Interviewer: The target is a DUF4911 domain-containing protein: MKDKPQTIKATIASGFLDQYIEMLVPALKRKFDVKPGIEGSIFMESGGTDEMLIRFLSNDETAQDIFDFINSKWQFESEPQLIS

The starting nanobody is: EVQLLESGGGEVQPGGSLRLSCAASGFTGETIVDSWYRQAPGKQREWVSVIKSSGSTQYAESVKGRFTISRDNAKNTLYLQMSSLRAEDTAVYYCAKLVALSPDQLGVYWGQGTLVTVKP

Computed backbone of the complex, before any changes:
């Protein structure tokens, strides 16, 4: 099926965004051959959580596999959401 | 089993100092960051400080210049040196650790908290 823009929204503890990006980007490239872009919340000095947007190009089946991988192997403040 | 245990909390006068400790045990992965958070009664948890495995540190603006995060790797213990304490610093303080369990797996671990009370 045709690749399209995919977005996963996740919530992480504040202060960890750089480390999540540094580990998650290579992991997604390695396992799924995608080149993700990851954006953090604009409230970097805010309370206890930051919002992280993980964006990549894939078909829906690969996007579900990426979501399952992220949701099973990575810890978040709330369950992540696939928004596509 | 991974455990984080905070200690060193207590009551202190404004302008006073406290040193919090967070003893870590049972870790088998690679620590990426250690951090401190706090939660005042009726408020959301607030990030305070991080120290990366490189030794690099960052602080919330509200505590810069007053708090110092440090780590003793030989004792597997994280510290928060607090000085010039104010009433708004009253909170339960939590340590947290971000660990690479594998190249593909990340764990976040939290302590149970230690109470700091700054009394007028």
């Amino acid at each position: 099926m045709k690749d399209k823009p995919q977005t996963i929204k996740a919530t992480i503890a504040s202060g960890f965004l750089d480390q999540y990006i540094e580990m998650l980007v290579p992991a997604l490239k390695r396992k799924f051959d995608v080149k993700p872009g990851i954006e953090g919340s604009i409230f970097m000095e805010s309370g206890g959580t930051d919002e992280m947007l993980i964006r990549f190009l894939s078909n829906d089946e690969t996007a579900q596999d990426i979501f399952d991988f992220i949701n099973s192997k990575w810890q978040f403040e709330s369950e992540p959401q696939l928004i596509s | 089993e991974v455990q984080l245990l905070e200690s060193g909390g207590g009551e202190v006068q404004p302008g006073g100092s406290l040193r919090l400790s967070c003893a870590a045990s049972g870790f088998t992965g690679e620590t990426i960051v250690d951090s401190w958070y706090r939660q005042a009664p009726g408020k959301q948890r607030e990030w305070v400080s991080v120290i990366k495995s490189s030794g690099s540190t960052q602080y919330a603006e509200s505590v810069k210049g007053r708090f110092t995060i440090s780590r003793d790797n030989a004792k597997n213990t994280l510290y928060l040196q607090m000085s010039s304490l104010r009433a708004e610093d009253t909170a339960v303080y939590y340590c947290a650790k971000l660990v690479a369990l594998s190249p593909d797996q990340l764990g976040v671990y939290w302590g149970q908290g230690t109470l700091v009370t700054v009394k007028p």

Designer: All structures and outcomes here are computed and would need experiments to confirm them.

Interviewer: Numbering each chain sequentially, how do the binder edits L98M and V108Y alter the interaction?

Designer: In CDR3, Leu98 rests against target Phe16, Gln19 and Tyr20, while Val108 meets Phe16 and Gln75. The predicted interaction is diminished. No reliable pose emerges, so the cause is unclear.

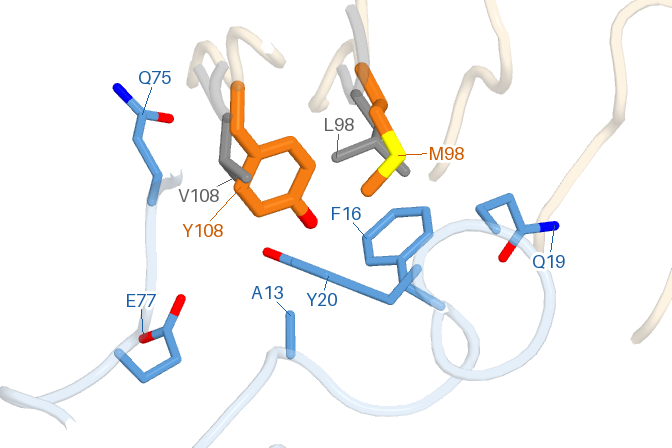
V108Y and L98M, with old side chains gray and new ones orange, near target Phe16, Tyr20 and Gln75 in blue. Each close-up shows one of several predicted models, with close polar atoms joined by dashes; a bond that most other predictions lack is treated as absent in the text.

Interviewer: Can S35T with V108K be regarded as beneficial?

Designer: Ser35 in CDR1 touches target Phe16, as does Val108. The pair is predicted to be detrimental, so the start remains the running best. The pose is uncertain, though a charge may sit poorly beside that aromatic ring.

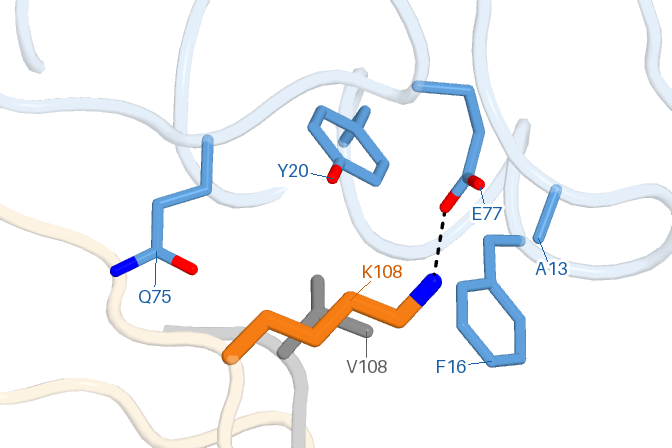
V108K near target Phe16 and Gln75.

Interviewer: Would V33A with L106M make binding worse or better?

Designer: Val33 in CDR1 contacts target Phe16 and Gln19; Leu106 in CDR3 lies against target Tyr20, Met23 and Trp74. Predicted binding is far better, making this the running best. Ala33 keeps both contacts, while Met106 loses Tyr20 and adds a backbone hydrogen bond to target Gln75. Binder Val50 and Ala96 gain Phe16, Val108 loses it, and Lys52 reaches Gln19. Perhaps the smaller alanine lets the binder settle closer.

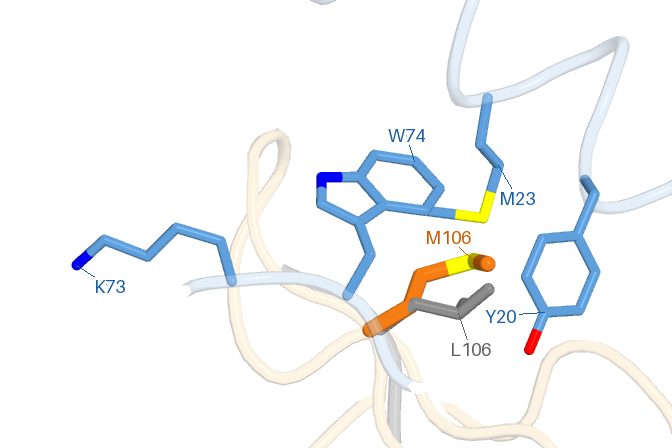
L106M near target Tyr20, Met23 and Trp74.

Interviewer: From there, what do Q105G and V108L do to affinity?

Designer: Gln105 in CDR3 leans on target Lys73, and Val108's backbone bonds to target Gln75. Predicted affinity falls sharply. Gly105 only grazes the target, and Leu108 gains target Phe16 as binder Ala96 loses it. Glycine may loosen the loop, or leucine may crowd its neighbours.

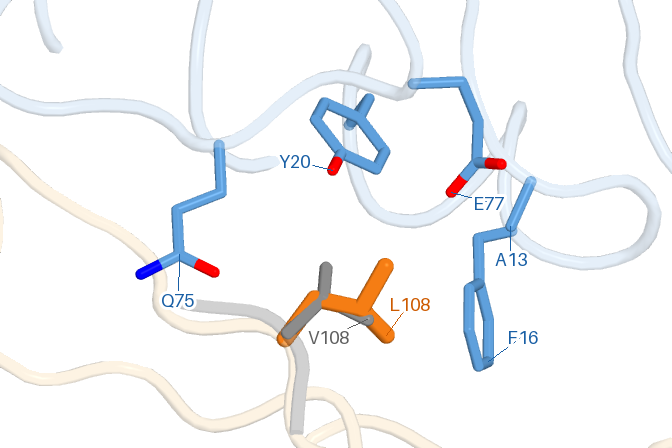
V108L near target Phe16 and Gln75.

Interviewer: Would you expect L98Y with M106W to destabilise the complex?

Designer: Leu98 covers target Phe16, Gln19 and Tyr20, and Met106 meets target Met23 and Trp74. Yes, I expect severe destabilisation. There is no dependable pose; two large rings may simply not fit.

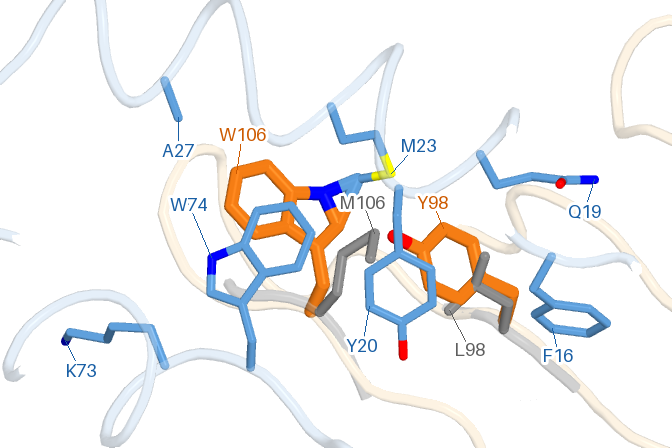
M106W and L98Y near target Phe16, Tyr20 and Trp74.

Interviewer: How do I32V and M106F alter the interaction?

Designer: Ile32 in CDR1 touches target Gln19, while Met106 has backbone bonds to target Lys73 and Gln75. The modelled interaction is diminished. Val32 adds target Met23, but Phe106 loses the Gln75 bond, possibly because its rigid ring shifts the backbone.

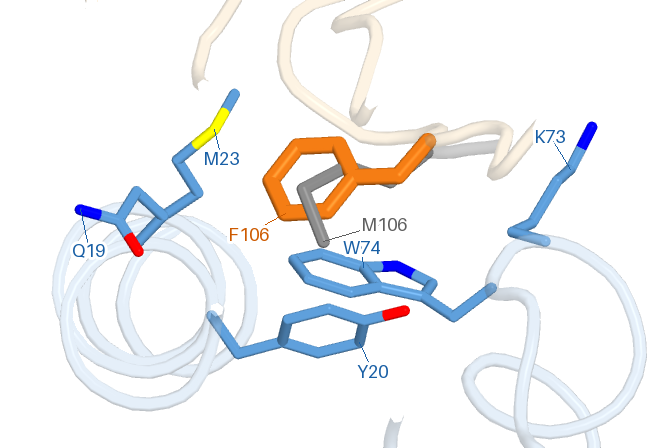
M106F near target Met23, Lys73 and Trp74.

Interviewer: Is I32T with V108M beneficial?

Designer: Ile32 sits on target Gln19, and Val108 bonds to target Gln75. The pair is computed to be detrimental. Thr32 keeps Gln19, and Met108 reaches target Ala13 and Phe16, but binder Trp110 loses Ala13. That loss or threonine's polarity could be responsible.

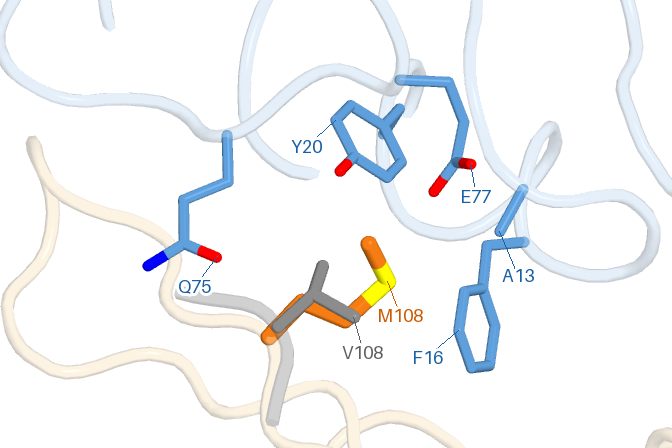
V108M near target Ala13, Phe16 and Gln75.

Interviewer: Hypothetically, would V50Y make binding worse or better?

Designer: Val50 in CDR2 lies against target Gly15 and Phe16. The prediction is worse. Tyr50 retains only Gly15, suggesting that a compact side chain fits beside Phe16 more easily.

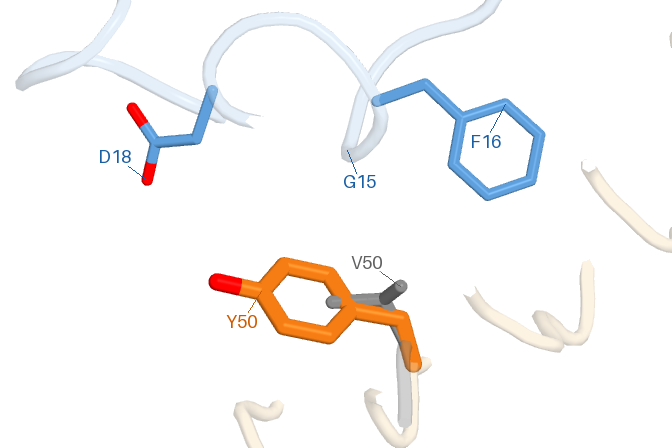
V50Y near target Gly15, Phe16 and Asp18.

Interviewer: What does A33N do to affinity?

Designer: Ala33 nestles against target Phe16 and Gln19. The edit greatly reduces predicted affinity. No trustworthy pose results, but a larger, polar side chain probably suits this close contact poorly.

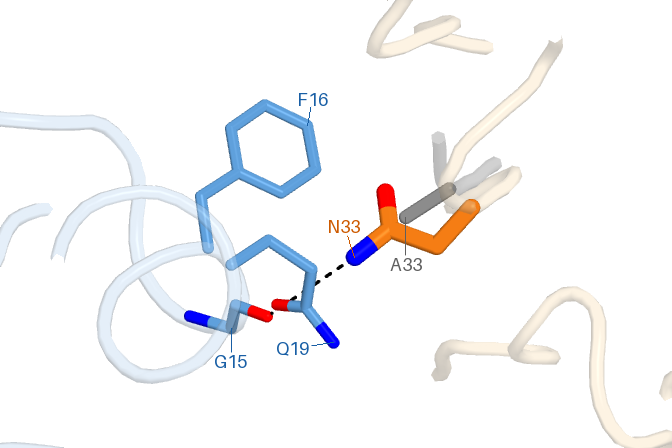
A33N near target Phe16 and Gln19.

Interviewer: Would you expect P103Y to destabilise the complex?

Designer: Pro103 in CDR3 bonds through its backbone to target Arg30. Yes, the modelled complex is destabilised. Tyr103 rests against Arg30 without that bond. Losing proline's rigidity might matter, but the contacts alone don't settle why.

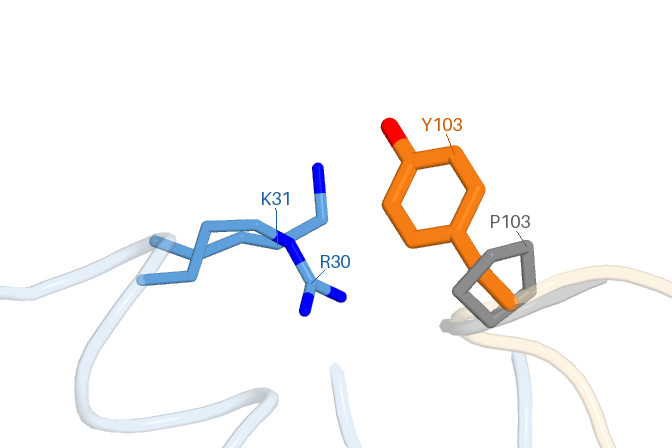
P103Y near target Arg30 and Lys31.

Interviewer: How does M106L alter the interaction?

Designer: Met106 contacts target Met23 and Trp74. The predicted interaction is enhanced, and this becomes the running best. Leu106 keeps those contacts and both backbone bonds while regaining target Tyr20, probably because its branched shape fits better. Only V33A now differs from the start, so it accounts for the earlier gain.

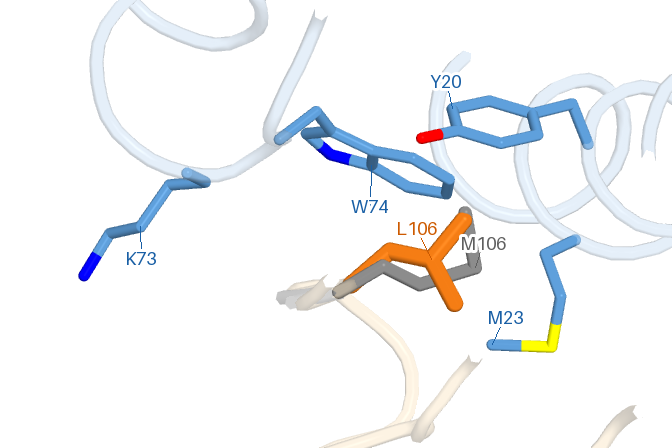
M106L near target Tyr20, Met23 and Trp74.

Interviewer: Can S102V with D104W be regarded as beneficial?

Designer: In CDR3, Ser102 skims target Met23; Asp104 forms a salt bridge with target Arg30 and contacts Phe69 and Trp74. The pair is predicted to be strongly detrimental. Val102 makes no lasting contact. Trp104 gains target Lys73 but loses the salt bridge, and binder Pro103 loses its Arg30 bond. Letting go of Arg30 may be the cost.

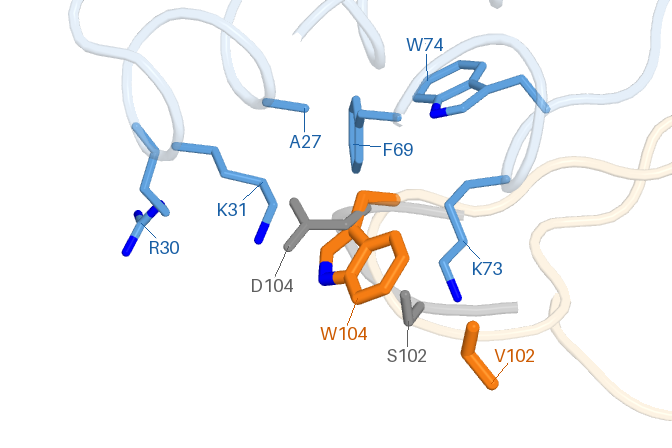
D104W and S102V near target Arg30, Phe69 and Lys73.

Interviewer: Would Q105A with L106R make binding worse or better?

Designer: Gln105 touches target Lys73, and Leu106 sits among target Tyr20, Met23 and Trp74. Computed binding is far worse, with no convincing pose. Arginine may be too long for that site, though the alanine could contribute.

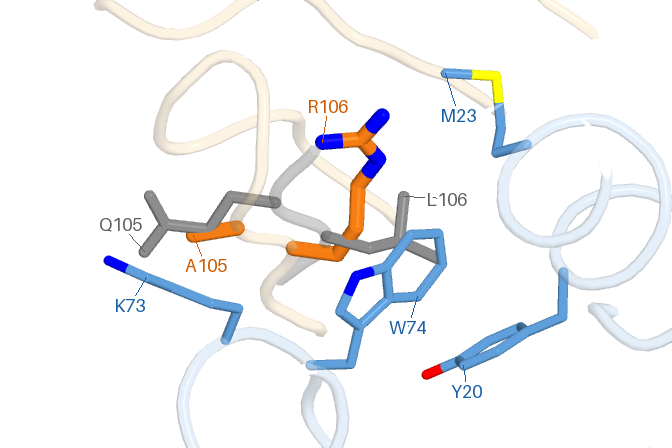
L106R and Q105A near target Tyr20, Lys73 and Trp74.

Interviewer: What do D34I and D104Y do to affinity?

Designer: Asp34 in CDR1 hardly reaches target Phe16, while Asp104 pairs with target Arg30. Predicted affinity is about unchanged, so neither edit is kept. Ile34 stays peripheral. Tyr104 spreads over target Ala27, Arg30, Lys31 and Phe69, perhaps offsetting the loss of the salt bridge and of binder Pro103's hydrogen bond.

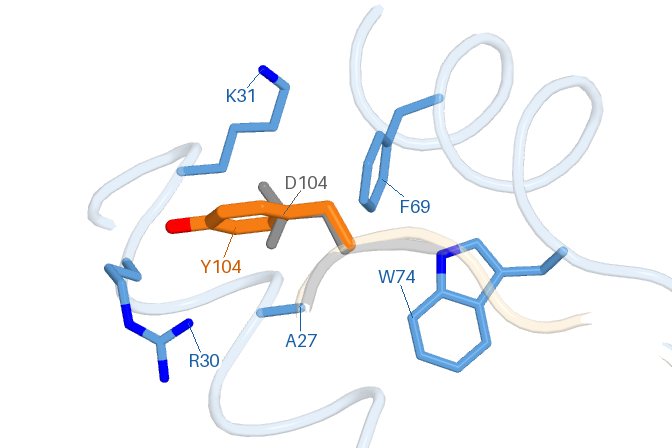
D104Y near target Ala27, Arg30, Lys31 and Phe69.

Interviewer: Would you expect I32L with G107K to destabilise the complex?

Designer: Ile32 meets target Gln19, and Gly107 in CDR3 just brushes target Gln75. No, the complex is predicted to be stabilised, and this becomes the running best. Leu32 adds target Met23, Lys107 hydrogen-bonds to Gln75, and binder Val108 regains target Phe16. Better packing, the new bond or both could explain it.

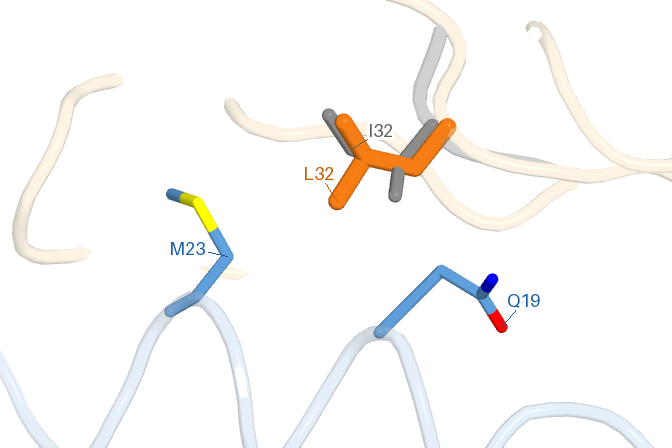
I32L near target Gln19 and Met23.

Interviewer: How do S102T and P103L alter the interaction?

Designer: Both old residues now only graze the target, Ser102 at Met23 and Pro103 around Arg30. The modelled interaction is essentially unaltered, so the running best stays. Thr102 remains marginal, and Leu103's backbone bonds to Arg30 without evident benefit.

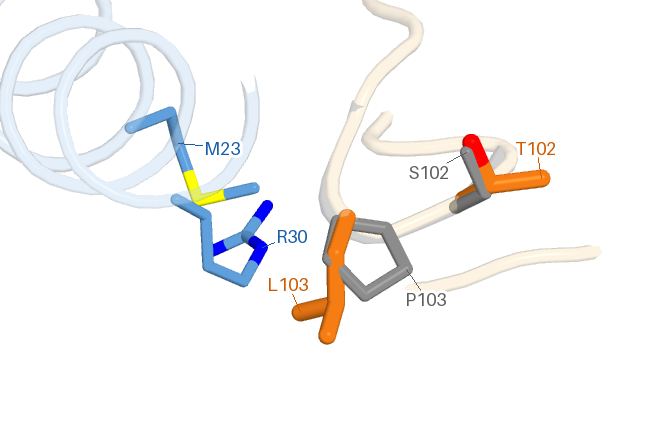
P103L and S102T near target Met23 and Arg30.

Interviewer: Can L106D be regarded as beneficial?

Designer: Leu106 contacts target Tyr20, Met23 and Trp74. The edit is predicted to be about neutral and is not kept. Asp106 loses Met23 but still touches both rings and hydrogen-bonds to Tyr20 and the backbone of target Gln75. Those bonds may repay the cost of placing a charge there.

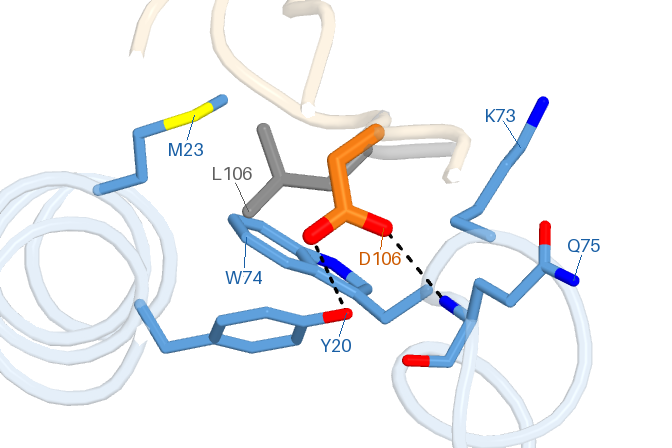
L106D near target Tyr20, Trp74 and Gln75.

Interviewer: Which variant is best overall?

Designer: The one carrying I32L, V33A and G107K, which has a confidently modelled interface and is predicted to bind far better than the start: EVQLLESGGGEVQPGGSLRLSCAASGFTGETLADSWYRQAPGKQREWVSVIKSSGSTQYAESVKGRFTISRDNAKNTLYLQMSSLRAEDTAVYYCAKLVALSPDQLKVYWGQGTLVTVKP

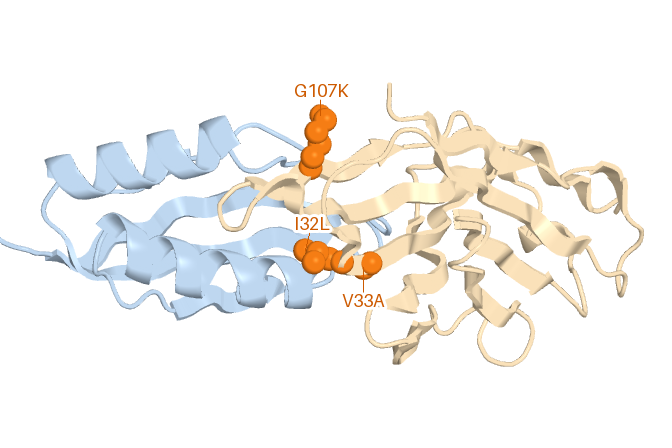
The whole final complex, with the target pale blue, the binder pale orange and side chains that differ from the start as orange spheres.

Interviewer: What does this target want from a binder?

Designer: The predictions favor compact side chains around target Phe16 and Gln19, most clearly binder Ala33, alongside Val50 and Leu98. At binder position 106 they favor reaching target Tyr20 and Trp74 while keeping hydrogen bonds to the Lys73 and Gln75 backbone, which both leucine and aspartate manage.

Binder Leu32 and Lys107 are favored as a pair, supplying hydrophobic contact with target Met23 and a polar partner for Gln75. Position 104 seems to need contact with target Arg30, through charge or packing. The binder's framework residues Tyr37, Arg45, Trp47 and Trp110 also line the interface, though no variant tests them.

The predictions disfavor enlarging binder Ala33 or putting tyrosine at 50 or 103. Variants with large rings or arginine at 106, a replaced Leu98, a shortened Gln105 or an enlarged Val108 also fare worse, although those edits come in pairs, so their individual costs remain uncertain.